The target is the bacterial ATP-dependent Clp protease adapter protein ClpS.

Target sequence: MSEDDKSPRRIKPDRDGQTAVLDRPKLKRPPLYKVILLNDDYTTQEFVVLILRKFFQKNMEQSIELMRAVHNTGRGVAGVYPYDIAVTKVKQVENLAQQFEMPLRLTIEAE

Starting nanobody, numbered sequentially along the chain: QVQLVESGGGLVQAGGSLRLSCAASGFTLIKYTVWWYRQAPGKEREWVAAINLVLGEIWYADSVKGRFTISRDNAKNTVYLQMNSLKPEDTAVYYCNVQNTTLSGKYYSYWGQGTQVTVSA

Structure prediction before any mutation:
């Protein structure tokens, strides 16, 4: 049965072969959310590269590759974040898109 | 109406300077790459300078590096070509062209009517 009588984070182990994880009470990782870019006929390829580099920590090669994926498949995952951060990224992109008159659409999906 | 208009051409002596303007109406330049081309009589149109207004990158042909400078004024929806140390070989009609490619692959390109630059010896 269990084990478990415990101990701290270095578990243990578990010195006996059970497989439960329990060094903190039922902590769940925060849910993560994908920020998704959607294809369209009016947003420029360079603008997508710009926002991926500026807001999503992509280098130039990664940004071009993802831009092409959005072009080829209709959508692409720009990054995965906790909800508040995902919303912030979307707002940052939407603000810049408005300045450049780009209709780029983004969505947020649970991972 | 979408329109792209060059201005600032004229006659100038060798060694002189001119500033060309490329002004857009009916659309905003900021989403485009703006190209300056020129065409001398009897020659093919050739590329001179370009600016990507989205990424901020600038390129010059080797024949004009160090003499020509491209710049922008977004509030006036205008791109400029400052041409210094002009040579008779720079004599041509100068055109601006704007281009972009959309995320879905659509290509847009608009040309101005051109402005004459004549450099006398």
């Amino acid at each position: 049965m269990s084990e478990d009588d415990k101990s701290p984070r270095r578990i243990k182990p578990d010195r006996d072969g059970q497989t439960a994880v329990l060094d903190r009470p039922k902590l769940k990782r925060p849910p993560l959310y994908k920020v998704i870019l959607l294809n369209d006929d009016y947003t420029t390829q360079e603008f997508v590269v710009l926002i991926l580099r500026k807001f999503f920590q992509k280098n130039m090669e990664q940004s071009i590759e993802l831009m092409r994926a959005v072009h080829n498949t209709g959508r692409g995952v720009a990054g995965v974040y906790p909800y508040d951060i995902a919303v912030t990224k979307v707002k940052q992109v939407e603000n810049l898109a408005q300045q450049f008159e780009m209709p780029l659409r983004l969505t947020i999906e649970a991972e | 109406q979408v329109q792209l208009v060059e201005s600032g051409g004229g006659l100038v002596q060798a060694g002189g300077s001119l500033r060309l303007s490329c002004a857009a109406s009916g659309f905003t330049l900021i989403k485009y790459t703006v190209w300056w081309y020129r065409q001398a009589p009897g020659k093919e149109r050739e590329w001179v300078a370009a600016i990507n207004l989205v990424l901020g990158e600038i390129w010059y042909a080797d024949s004009v590096k160090g003499r020509f400078t491209i710049s922008r004024d977004n509030a006036k929806n205008t791109v400029y070509l400052q041409m210094n140390s002009l040579k008779p070989e720079d004599t041509a009609v100068y055109y601006c062209n704007v281009q972009n490619t959309t995320l879905s692959g659509k290509y847009y390109s608009y040309w101005g009517q051109g402005t004459q630059v004549t450099v006398s010896a």

None of these binders has been made or tested, so every structure and binding effect described is a prediction.

Q: The first trial combines N52→R in the binder's CDR2 loop with L103→M in CDR3. N52 only grazes the target's E46, while L103 rests against target residues N39, V48, M67 and V70, with backbone hydrogen bonds to T43 and H71. What happens?

A: Predicted binding is stronger, and both substitutions are carried forward. R52 forms a salt bridge with the target's E46, which also gains a hydrogen bond from binder T33. M103 keeps the T43 bond but trades target M67, V70 and H71 for packing against D40, T43 and L104. Either substitution could contribute.

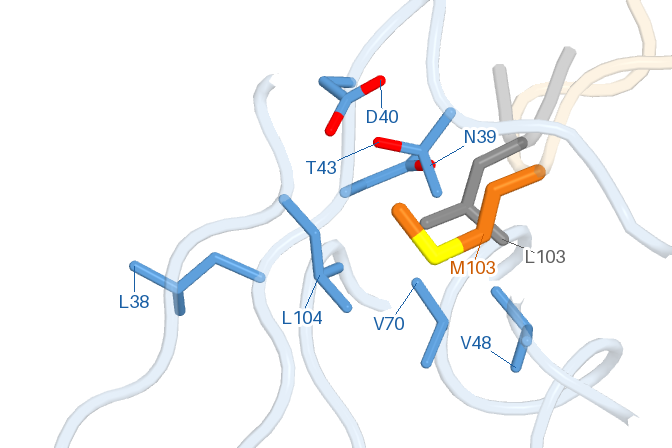
L103→M, with the old side chain gray, the new one orange, and target residues including N39, T43, V48 and L104 blue. Dashes in these pictures mark polar contacts in a single prediction; the text goes by what most predictions agree on, which may be fewer bonds.

Q: K106, in the binder's CDR3, makes only marginal contact with the target's D41. What does K106→R do?

A: It is predicted to be tolerated, and the best design so far stays as it is. Arginine keeps the positive charge and makes equally marginal contact, which probably explains the similar result.

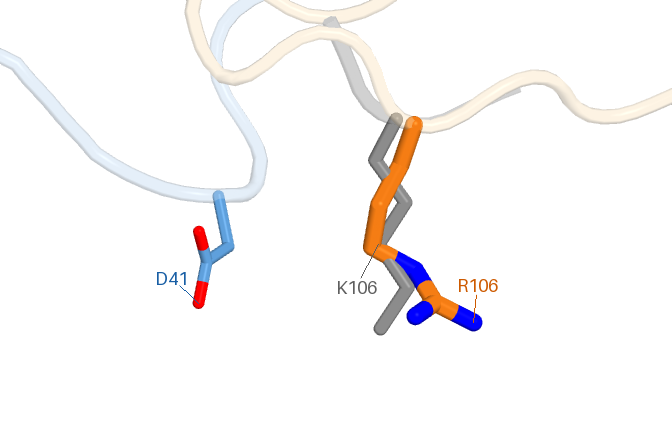
K106→R beside the target's D41.

Q: T33, in the binder's CDR1, hydrogen-bonds to the target's E46. How does T33→Y fare?

A: The variant is predicted to bind worse, so threonine stays. Tyrosine only brushes E46 and makes no hydrogen bond to it, perhaps because its hydroxyl sits much farther from the backbone.

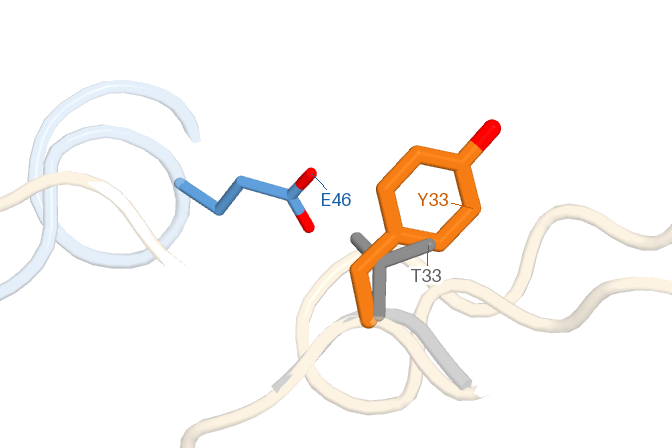
T33→Y beside the target's E46.

Q: T102, in CDR3, lies against the target's D41 and Y42, and its backbone hydrogen-bonds to Q45. What follows from T102→Y?

A: Predicted binding is weaker, and the substitution is dropped. Tyrosine adds contact with target T44, while binder S104 loses its hydrogen bond to target D41 and gains a backbone bond to H71. The ring may nudge CDR3 into a poorer position.

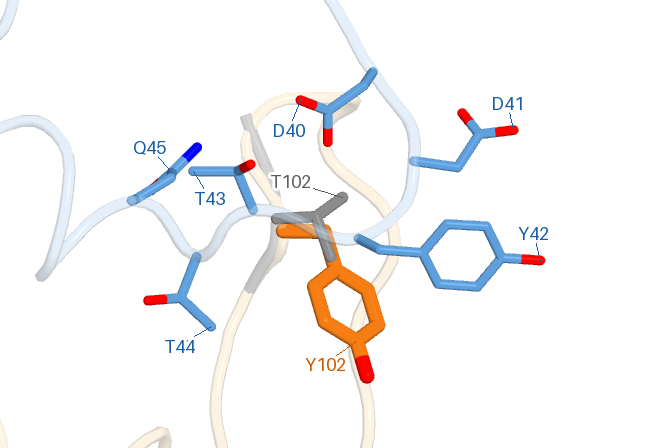
T102→Y with the target stretch from D40 to Q45.

Q: T28, in CDR1, hydrogen-bonds to the target's E101, and M103 sits among target N39, D40, T43, V48 and L104. What if T28→N is paired with M103→L?

A: Predicted binding is about the same, and neither is adopted. N28 preserves the E101 bond, and leucine recovers its contacts with target M67, V70 and H71. This pocket seems to accept either aliphatic side chain.

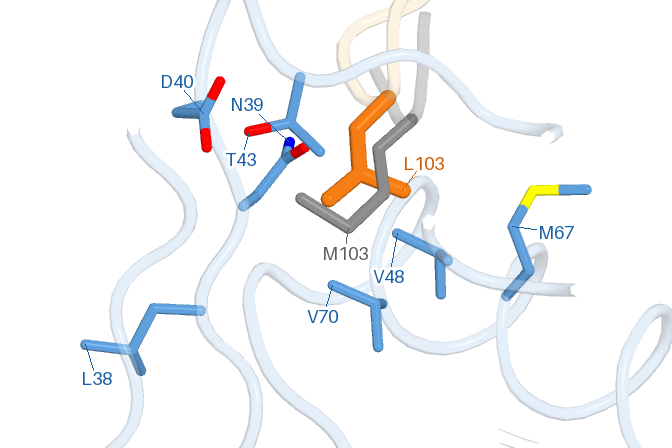
M103→L among target residues including N39, V48, M67 and V70.

Q: I30, in CDR1, leans on the target's F100, and M103 occupies the pocket by target V48. How do I30→V and M103→Y perform together?

A: This is expected to be a much weaker binder, and it is set aside. Valine still touches F100. Tyrosine keeps the T43 backbone bond and reaches target L37, L38, M67 and V70. Its rigid ring may crowd the pocket, although the shorter valine could share the blame.

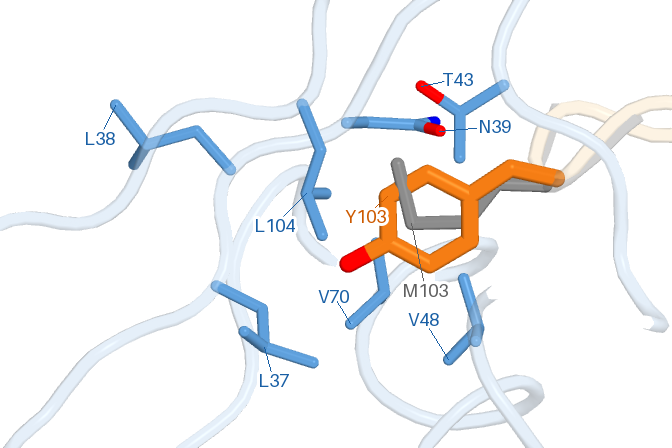
M103→Y among target residues including L37, L38, V48 and L104.

Q: L55, in CDR2, meets E46, V49 and L50 on a target helix. T101, in CDR3, touches target Q45 and pairs with its backbone. What comes of L55→K with T101→R?

A: The pair is predicted to be severely damaging and is discarded. R101 retains the Q45 contacts, but K55 finds no stable partner, and binder V54 loses contact with E46. Placing a charge at a largely hydrophobic patch is the likelier cause, though it is not tried alone.

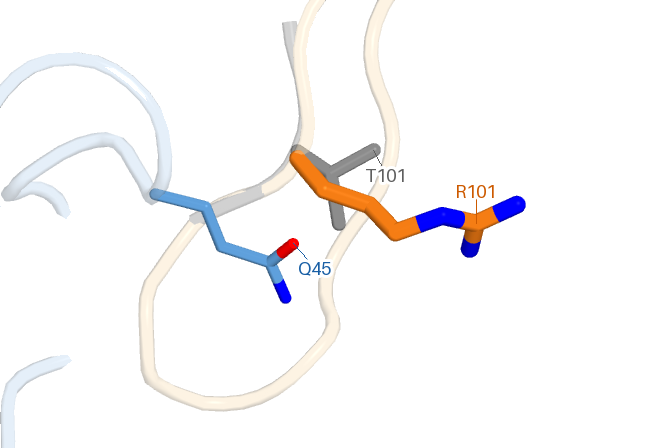
T101→R beside the target's Q45.

Q: Binder R52 forms a salt bridge with the target's E46, and M103 fills the pocket by target V48. What is the effect of R52→D with M103→L?

A: The combination is predicted to be tolerated, leaving the best design so far unchanged. Leucine resumes its earlier contacts, while D52 puts a negative charge near E46 and binder T33 loses its hydrogen bond. The contacts do not explain why this costs so little, but the salt bridge appears dispensable.

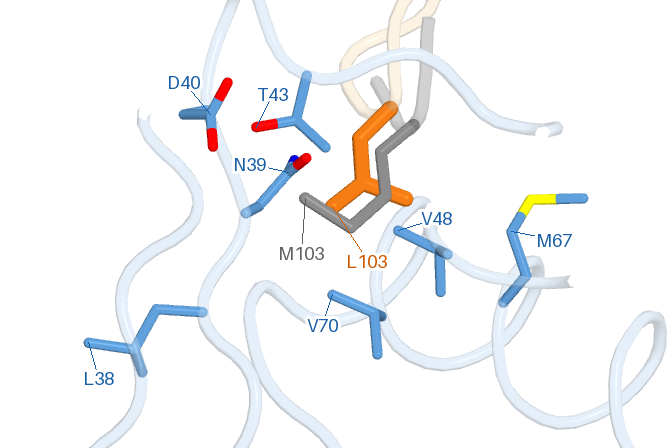
M103→L with target residues including T43, V48, M67 and V70.

Q: What does T28→N do by itself, replacing the binder threonine that hydrogen-bonds to the target's E101?

A: Predicted binding hardly changes, and T28 remains. Here asparagine only skims E101, suggesting that this hydrogen bond contributes little.

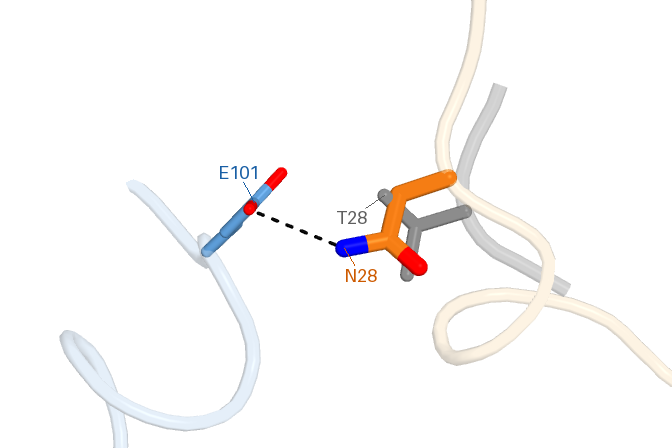
T28→N beside the target's E101.

Q: What about T102→H, at the CDR3 position resting on the target's D41 and Y42?

A: The design is predicted to bind far worse, so T102 is retained. Histidine adds contact with target T44 and a hydrogen bond to the D41 backbone. As with tyrosine, binder S104 gains a backbone bond to target H71, hinting that a ring here shifts the loop unfavorably despite the added contacts.

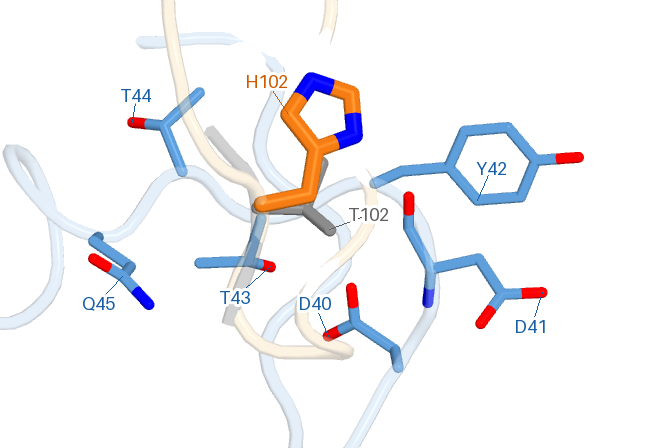
T102→H with target residues including D41, Y42 and T44.

Q: S104, in CDR3, hydrogen-bonds to the target's D41 and to the backbone of D40. How does S104→R compare?

A: It is predicted to bind about as well and is not taken up. Arginine gives up those hydrogen bonds, lies along target N39, D40 and D41, and forms a salt bridge with D41. Gains and losses plausibly cancel.

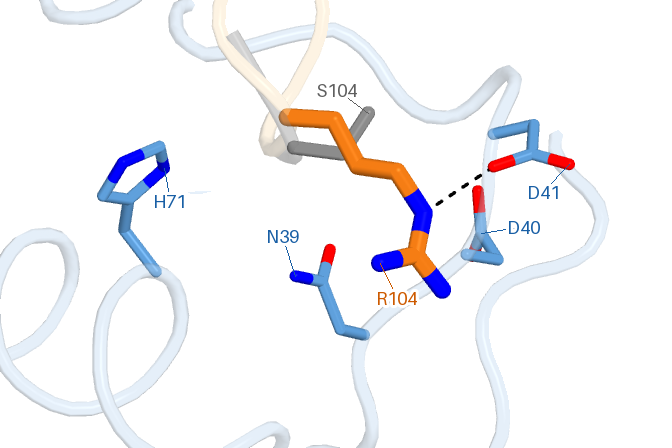
S104→R near the target's N39, D40, D41 and H71.

Q: K31, in CDR1, contacts the target's E101 and M102 and hydrogen-bonds to the E101 backbone. E57, in CDR2, just reaches target R53. What happens with K31→R and E57→W?

A: Predicted binding is weaker, and both are dropped. R31 keeps the hydrogen bond and M102 contact but no longer packs against E101, and W57 has no lasting contact. Target E46 loses its bonds to binder T33 and R52 while gaining one to the L55 backbone. That rearrangement may be the cost, but neither substitution can be singled out.

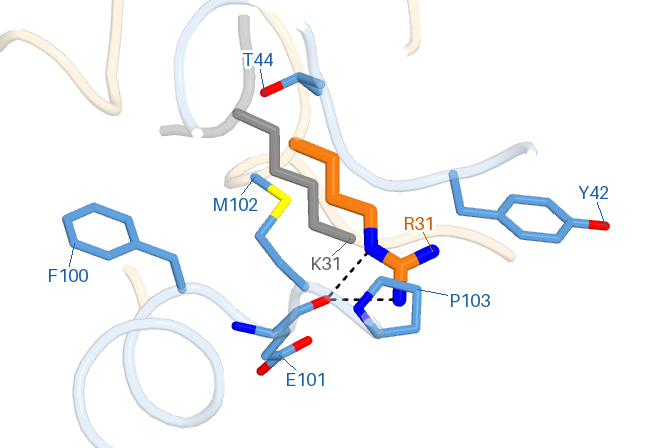
K31→R near target residues including F100, E101 and M102.

Q: V54, in CDR2, nestles against the target's E46, F47, L50 and F100. What does V54→M bring?

A: It is predicted to be advantageous and becomes part of the best design so far. Methionine touches the same residues, and its longer, flexible side chain probably fills this mostly hydrophobic site more fully. The gain comes even though target E101 loses its hydrogen bond to binder T28 and its packing with K31.

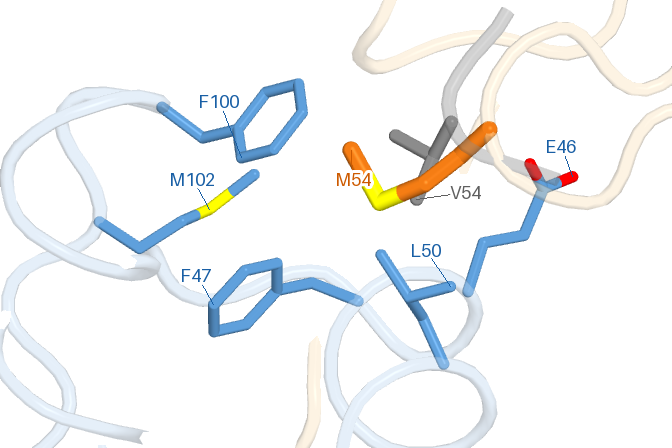
V54→M among the target's E46, F47, L50, F100 and M102.

Q: Binder R52 pairs with the target's E46, while M103 contacts target N39, T43, V48 and L104. How do R52→H and M103→Y fare?

A: Predicted binding is far weaker, and neither is kept. The complex cannot be modelled reliably, so there are no contacts to interpret. Both trials containing Y103 fare badly, which casts suspicion on the tyrosine without isolating it.

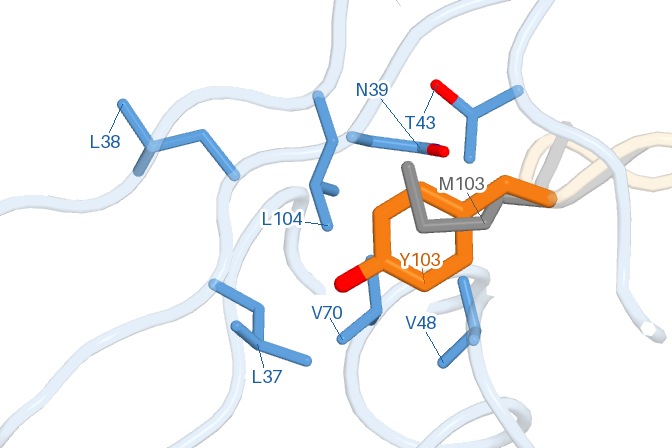
M103→Y with target residues including N39, T43, V48 and L104.

Q: In CDR3, N100 touches the target's T44, and K106 now forms a salt bridge with target D41. What results from N100→L with K106→R?

A: This is expected to be a stronger binder, and both are carried forward. Each new residue keeps its predecessor's contacts. Because K106→R alone is neutral in an earlier design, leucine is the likelier contributor, perhaps by suiting the methyl group of T44.

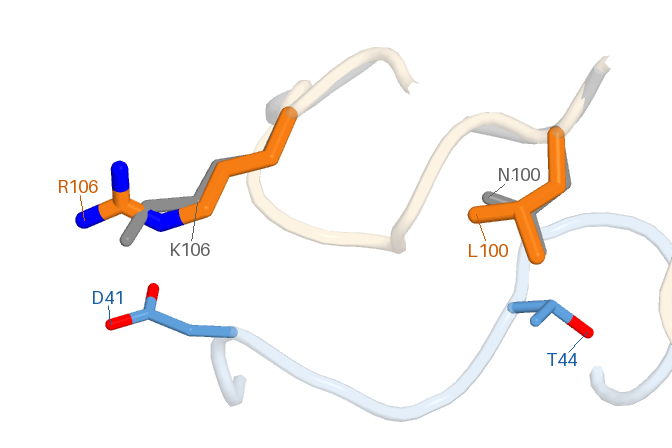
N100→L and K106→R with the target's T44 and D41.

Q: Binder R52 now rests on the target's E46 without a salt bridge, and M103 remains in the pocket by target V48. What if R52→N and M103→L restore the starting residues?

A: The reversal is predicted to be damaging and is rejected. N52 scarcely reaches E46, binder T33 loses its hydrogen bond, and leucine returns to its original contacts. Since L103 is tolerated in other pairings, asparagine is the likelier liability, although the contacts do not show why aspartate is accepted there.

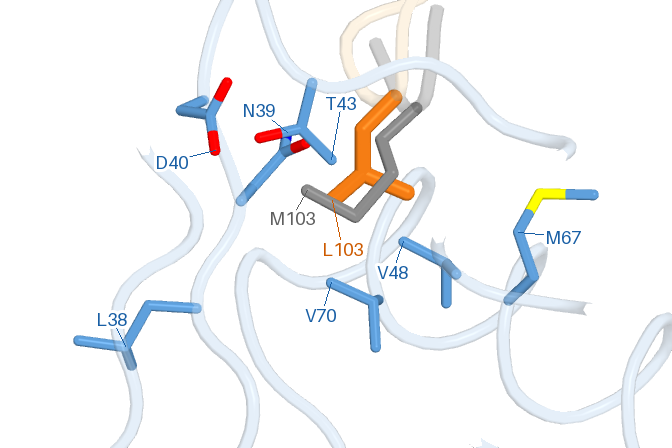
M103→L surrounded by target residues including N39, T43, M67 and V70.

The best design overall carries N52→R, V54→M, N100→L, L103→M and K106→R. It is predicted to bind far better than the starting nanobody, and its interface is modelled with confidence.

Final sequence: QVQLVESGGGLVQAGGSLRLSCAASGFTLIKYTVWWYRQAPGKEREWVAAIRLMLGEIWYADSVKGRFTISRDNAKNTVYLQMNSLKPEDTAVYYCNVQLTTMSGRYYSYWGQGTQVTVSA

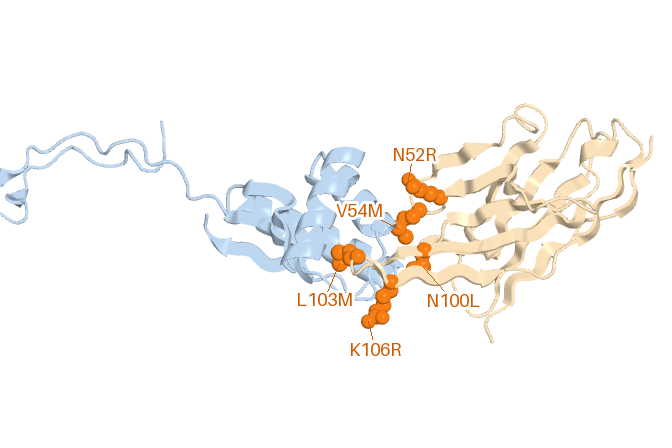
The final complex, with the target pale blue, the binder pale orange and the side chains that differ from the start as orange spheres.

Against ClpS, the predictions favor a CDR3 that follows the target from N39 to Q45, held by backbone hydrogen bonds from binder positions 101 to 104. They favor methionine or leucine at 103 in the pocket by target V48, a compact threonine at 102, and probably leucine at 100. Serine or arginine at 104 and a positive residue at 106 suit the target's D41.

In CDR2, they favor hydrophobic side chains against the target helix bearing F47, V49 and L50, with methionine at binder position 54 and leucine at 55. Binder T33 and R52 suit the target's E46, though a salt bridge does not seem essential. The predictions argue against rings at binder positions 33 and 102 and, from paired substitutions only, against tyrosine at 103, lysine at 55, and R31 combined with W57.